Engineer: The target is a BON domain-containing protein from Terriglobales: MAAPDNTKTNQRDRMSSEPTADQQKENKSDRELARQIRRAIVQDKSLSTYAHNVKIIAQGGMVTLKGPVKSDQEKQTIESKAAEVAGSPDKIKSELQVSDKSSNQ

The starting binder is a nanobody: QVQLQESGGGLVQAGGSLRLSCAASGSTFRIYIMGWYRQAPGKQRELLASIFDDGNTYYADSVKDRFTISRDNAKNTVYLQINSLKPEDTAVYYCNSVLDPRGGTLEAYWGQGTQVTVSS

Predicted complex (target, then binder):
Amino acid sequence: MAAPDNTKTNQRDRMSSEPTADQQKENKSDRELARQIRRAIVQDKSLSTYAHNVKIIAQGGMVTLKGPVKSDQEKQTIESKAAEVAGSPDKIKSELQVSDKSSNQ
Amino acid sequence: QVQLQESGGGLVQAGGSLRLSCAASGSTFRIYIMGWYRQAPGKQRELLASIFDDGNTYYADSVKDRFTISRDNAKNTVYLQINSLKPEDTAVYYCNSVLDPRGGTLEAYWGQGTQVTVSS
Repeated sequence: MAAPDNTKTNQRDRMSSEPTADQQKENKSDRELARQIRRAIVQDKSLSTYAHNVKIIAQGGMVTLKGPVKSDQEKQTIESKAAEVAGSPDKIKSELQVSDKSSNQ
Repeated sequence: QVQLQESGGGLVQAGGSLRLSCAASGSTFRIYIMGWYRQAPGKQRELLASIFDDGNTYYADSVKDRFTISRDNAKNTVYLQINSLKPEDTAVYYCNSVLDPRGGTLEAYWGQGTQVTVSS
């Protein structure tokens, strides 16, 4: 029996597992989001080199920040920058840990 | 495994120039930012210059008229031309590279540093 063109359409299944256009756009946005946050951190003269080691993970528009920072003040600055780039503090998951190895003033 | 190798440091007279190089090697990676930092004895490490994957550059105010960052994409190498050197430029100079090996996760890598000593 000849299989009509309907068979080809149905062979791809109506529930495709391929990334949608929205998923592809979201992935590009995640890379750009992480890049913009890193740029903001690197360009801030008030941040120590601890901040330049922060790991930035962007997935689905959510940002996770990991790593040691020099002070609570530095932690808050990084979190604020990330929130500004991401558009909301609700999108930031901060796992930054204060590691003050320089206690002299 | 990513490795950064700095070179080009040394002893130079005040007013002189040096060109520092940093070559990135290792596994396949996408470089987003390369940068130069320095640390003088008893001081905190400071950013001097960065060059981004779009070609944009950043310079610290203290060096923007004397230092020039550039890159050679074919060699995965970043350069820092340091001119009109002063004794206060004496420091260990470090290369830094920010990579995205898996998409959406940025991590920083550091070289071991190269000494620059400026004599008066």

Where does it sit?

Analyst: Against an arginine-rich helix carrying target R31, R35, R38 and R39, and the neighboring strand from K55 to A58. Its framework meets target T49, H52 and N53. Numbering is sequential along each chain, rather than by an antibody scheme. All structures and outcomes here are computed, not measured.

Engineer: The first step is N56Y+Y58W+G104E. In CDR2, N56 grazes target R39 and Y58 rests on target Q43 and K45. In CDR3, G104 makes a backbone hydrogen bond with target A58.

Analyst: The calculation disfavors it. No reliable pose emerges, and the three mutations can't be judged separately.

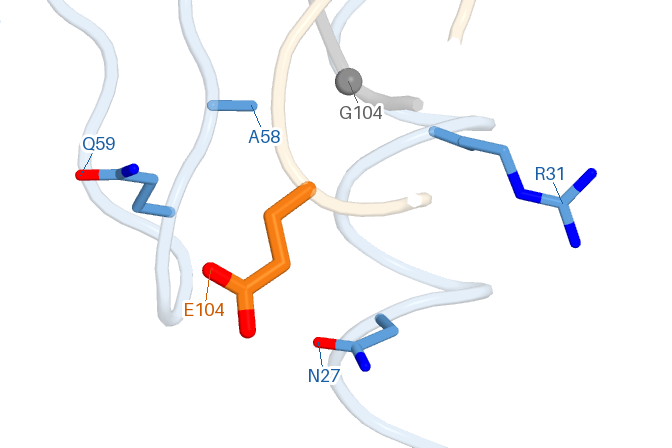
G104E near target N27, R31, A58 and Q59, with the old side chain gray, the new one orange and target residues blue. Dashes in these pictures mark polar contacts in a single prediction; the text follows the consensus of the predictions, so the two can differ.

Engineer: And F52D+D53Q+G104E? In CDR2, F52 lies against target R39 and D53 salt-bridges target R35, while G104 bonds to target A58.

Analyst: Also disfavored, with no dependable pose. G104E is common to both steps, but losing an aromatic ring and a salt bridge could matter too.

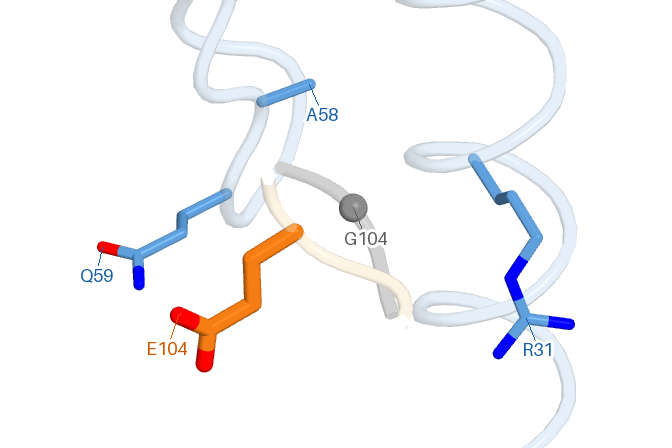
G104E beside target R31, A58 and Q59.

Engineer: What about D53E+N56D+E107L? D53 pairs with target R35, N56 skims target R39, and E107 in CDR3 pairs with target K55.

Analyst: It comes out about even. E53 keeps its salt bridge and D56 gains one to target R39, while L107 touches target K55 without a charge. Gain and loss may cancel.

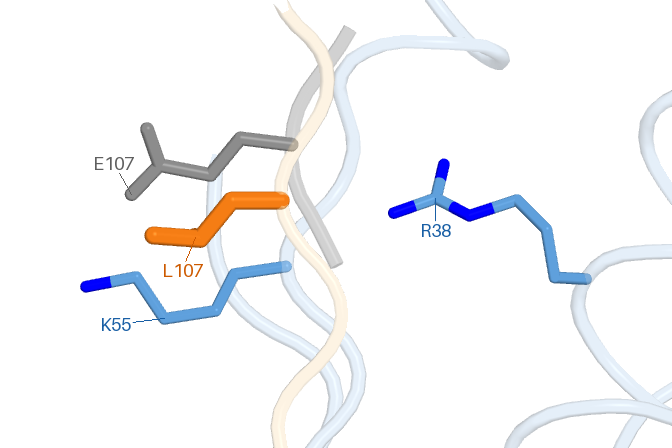
E107L with target R38 and K55.

Engineer: Next is N56D+L99I. N56 has that faint touch on target R39, and L99 in CDR3 has no steady contact.

Analyst: This pair is favored and becomes the current lead. D56 salt-bridges target R39, while I99 stays out of contact. The charge pair is the likelier reason, though it isn't isolated.

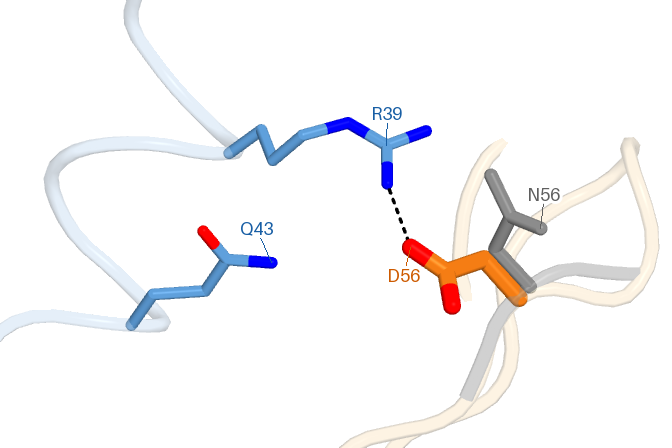
N56D with target R39 and Q43.

Engineer: Now Y32E+D56W+D100Y. Y32 in CDR1 lies on target R35 and R38 and hydrogen-bonds to the R35 backbone. D56 pairs with target R39, and D100 in CDR3 with target R31.

Analyst: The calculation disfavors that and finds no convincing pose. Replacing two arginine-paired aspartates with bulky aromatics is a plausible cause.

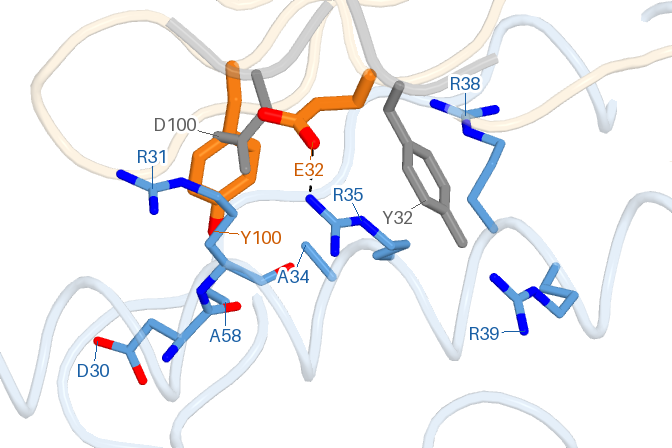
Y32E and D100Y near target R31, R35, R38 and R39.

Engineer: How does Y32E+I33S+Y58D fare? Y32 has the same contacts, its neighbor I33 leans on target R38, and Y58 on target Q43.

Analyst: It is favored, so all three carry forward. E32 salt-bridges target R35, while S33 and D58 only brush their old partners. Binder R45 loses its packing on target T49, and binder L106 a hydrogen bond to target R38. Extra negative charge facing the basic helix may outweigh those losses.

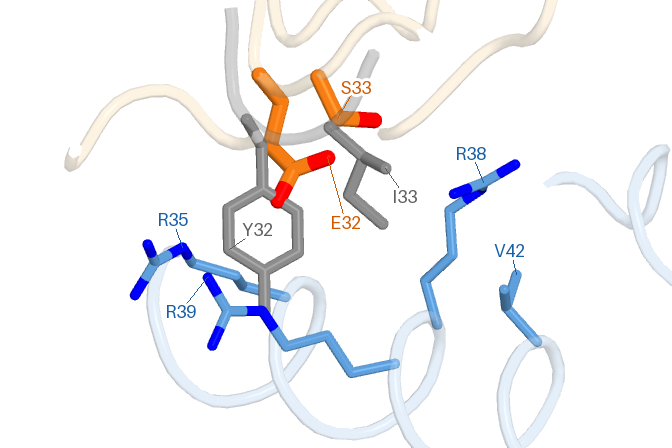
Y32E and I33S with target R35, R38, R39 and V42.

Engineer: Then F52V+G103D+E107R. F52 rests on target R39, G103 in CDR3 skims target D30, R31 and A58, and E107 pairs with target K55.

Analyst: Strongly disfavored, with no trustworthy pose. Valine offers target R39 less surface, and arginine would put like charge near target K55. Either might contribute, as might G103D.

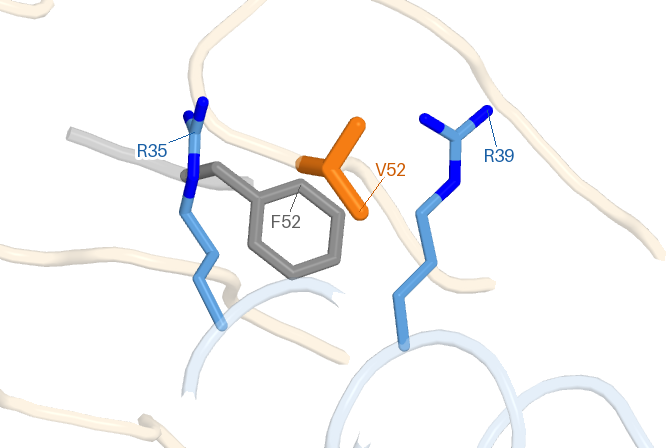
F52V beside target R35 and R39.

Engineer: What does P101I do alone? That CDR3 proline has no steady target contact.

Analyst: The calculation favors it, and it joins the current lead. I101 makes no steady contact either, and binder E107 loses its salt bridge to target K55. Contacts don't explain the gain; removing proline's constraint may let the loop settle differently.

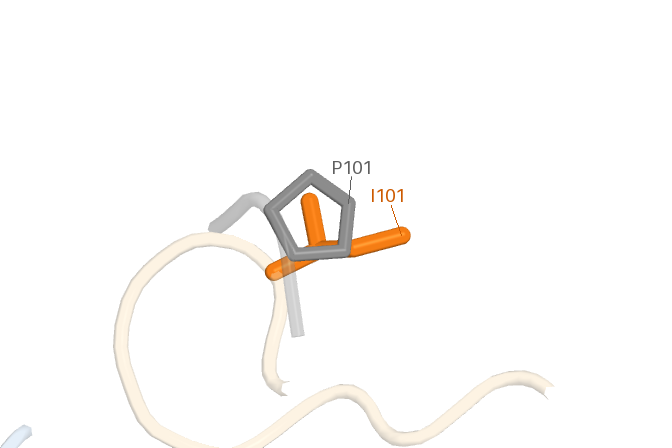
P101I, with no target residue close enough to draw.

Engineer: Consider F52W+G103M+A108Y. F52 sits on target R39. G103 grazes target N27, D30, R31 and A58, and A108 in CDR3 grazes target H52 and N53.

Analyst: That is heavily disfavored. Yet W52 spreads over target R38, R39 and V42, M103 meets target N27 and R31, and Y108 contacts target R38 and N53 through K55. Binder S33 and D58 gain polar contacts too. The added bulk may strain the fit, but the contacts themselves don't show why it loses.

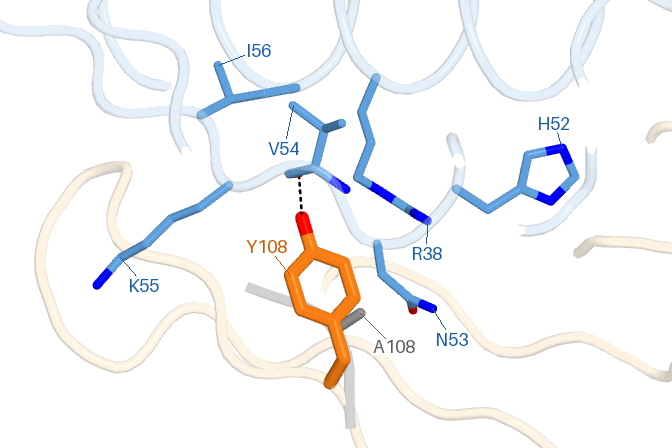
A108Y with target R38 and H52 through I56.

Engineer: And G104R by itself, where glycine bonds backbone to backbone with target A58?

Analyst: The calculation disfavors it by a wide margin. The backbone bond survives, binder T105 gains contact with target K55 and I57, and E107 regains its salt bridge. Size, charge or the loss of glycine could be responsible.

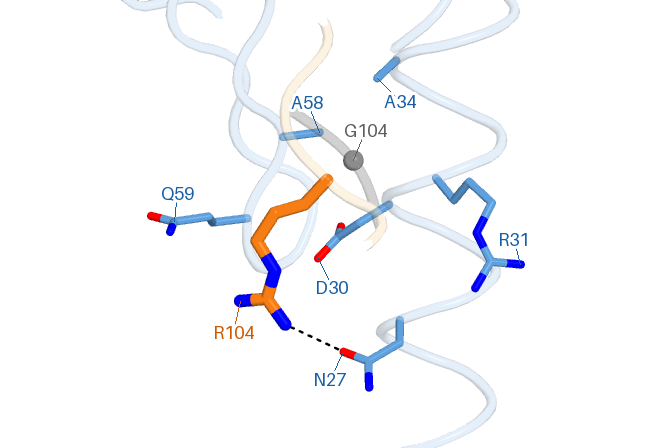
G104R near target D30, R31, A34 and A58.

Engineer: What about G104S, at that same contact with target A58?

Analyst: Strongly disfavored as well. The bond again persists, and T105 gains the same contacts. Since even small, neutral serine fares badly, the position probably needs glycine's backbone freedom or its lack of a side chain.

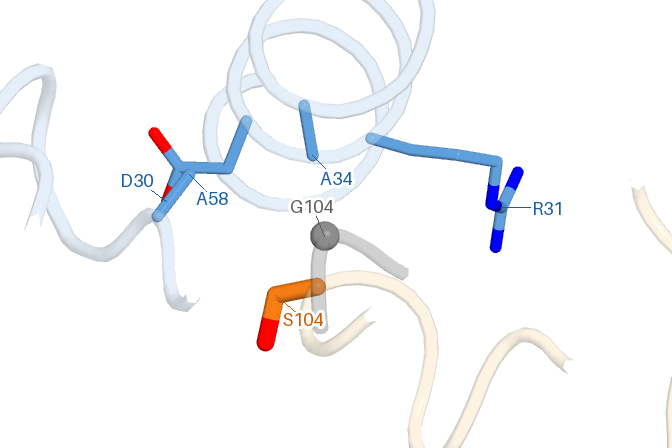
G104S near target D30, R31, A34 and A58.

Engineer: Next, E32D+M34R+D58Y. E32 now packs against target R35, M34 in CDR1 has no steady contact, and D58 brushes target Q43.

Analyst: Neither favored nor disfavored, so the current lead stands. D32 salt-bridges target R35, binder R34 finds no steady partner, and Y58 skims target Q43 and K45. These positions seem tolerant, unless the effects offset each other.

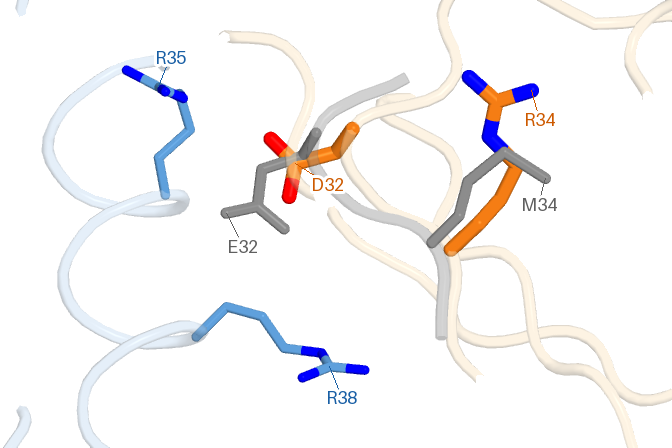
E32D and M34R with target R35 and R38.

Engineer: How about E32R+G104L? E32 lies against target R35, and G104 holds the bond to target A58.

Analyst: It is sharply disfavored and has no reliable pose. Losing the glycine could suffice, and an arginine facing target R35 may add repulsion.

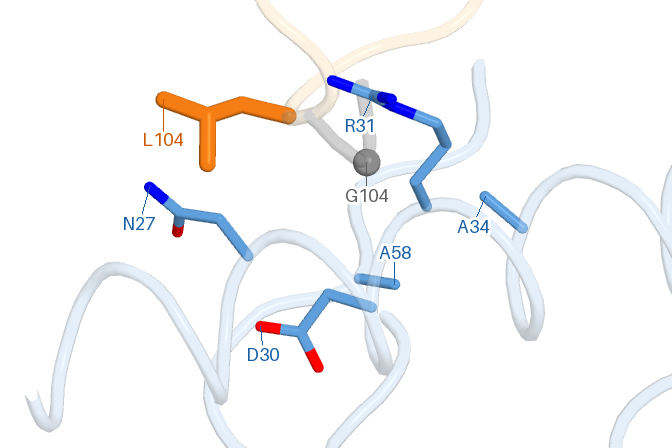
G104L near target D30, R31, A34 and A58, with the variant laid onto the earlier design's pose.

Engineer: Take D100E+L106M+E107M, all in CDR3. D100 pairs with target R31 and E107 touches target K55. L106 nestles against target A34 and R38, with a backbone bond to target I56.

Analyst: The calculation strongly disfavors the set. E100 keeps the salt bridge and M107 still touches target K55. M106 retains the backbone bond but lies on target A34 and R35, leaving R38. Leucine's branched shape may fit better, though no single mutation can be blamed.

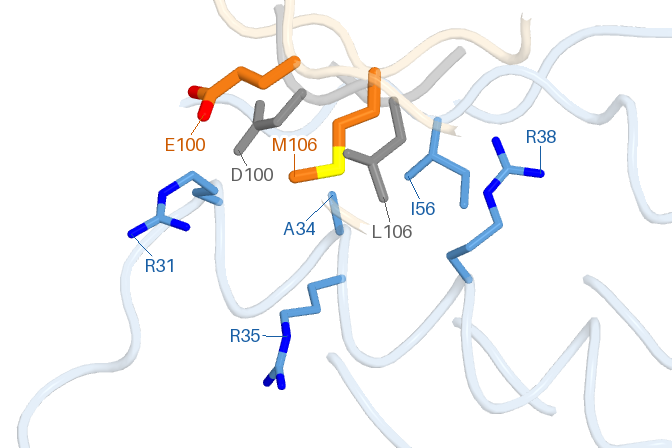
L106M and D100E with target R31, A34, R35, R38 and I56.

Engineer: And G103R? That glycine only skims target N27, D30, R31 and A58.

Analyst: Essentially no change, and it isn't kept. R103 rests on target N27 but brings like charge near target R31, effects that may balance. Unlike position 104, this one accepts a large side chain.

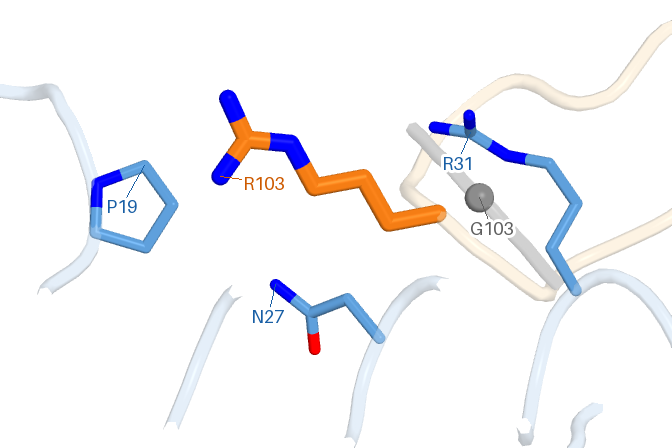
G103R with target P19, N27 and R31.

Engineer: Then E32Y+S50N+F52Y. E32 contacts target R35, S50 in CDR2 brushes target V42, and F52 lies on target R39.

Analyst: The calculation favors this, making it the current lead. The restored Y32 rests on target R35, and N50 still only brushes target V42. Y52 keeps the ring contact and adds a hydrogen bond to target R39, while binder E107 recovers its salt bridge. The new hydroxyl is a plausible contributor, but the three mutations share the credit.

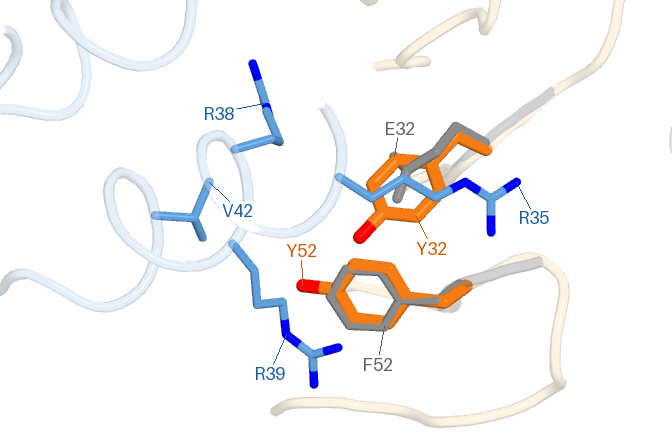
E32Y and F52Y with target R35, R38, R39 and V42, the old binder laid onto the new pose.

Engineer: Which design is best overall?

Analyst: That one, carrying I33S+S50N+F52Y+N56D+Y58D+L99I+P101I. It is strongly favored over the start, with a confidently predicted interface. Its sequence is: QVQLQESGGGLVQAGGSLRLSCAASGSTFRIYSMGWYRQAPGKQRELLANIYDDGDTDYADSVKDRFTISRDNAKNTVYLQINSLKPEDTAVYYCNSVIDIRGGTLEAYWGQGTQVTVSS

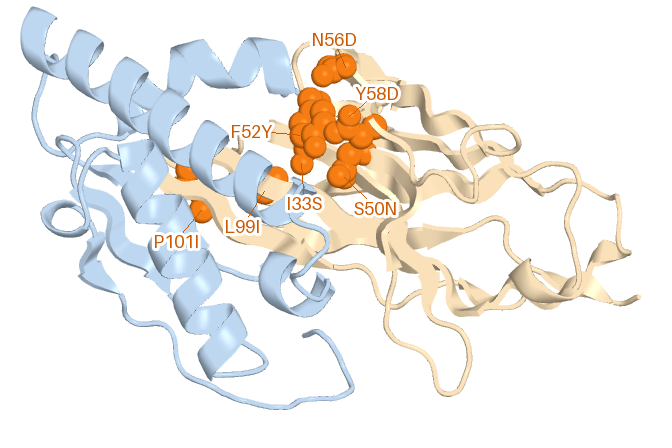
The final complex, target pale blue and binder pale orange, with side chains that differ from the start as orange spheres.

Engineer: So what does this target want from a binder?

Analyst: The predictions favor acids and aromatic rings along its arginine-rich helix. In the best design, binder D53 and D100 pair with target R35, and binder D56 and D58 with target R39. Binder Y52 offers target R39 both a ring and a hydroxyl, while position 32 accommodates tyrosine or an acid beside target R35.

In CDR3, they favor glycine at 104 and, less certainly, leucine at 106, whose backbones bond to target A58 and I56. Binder V98 and L106 provide nonpolar surface for target R38, E107 pairs with target K55, and isoleucine is preferred to proline at 101. Framework Y37, R45, L47 and W110 hold the patch at target T49, H52 and N53, though they were never varied.

The clearest thing to avoid is a side chain at 104. Combinations that strip acids from the helix contacts, remove the ring at 52 or add several bulky residues are also disfavored, even when they make more contacts.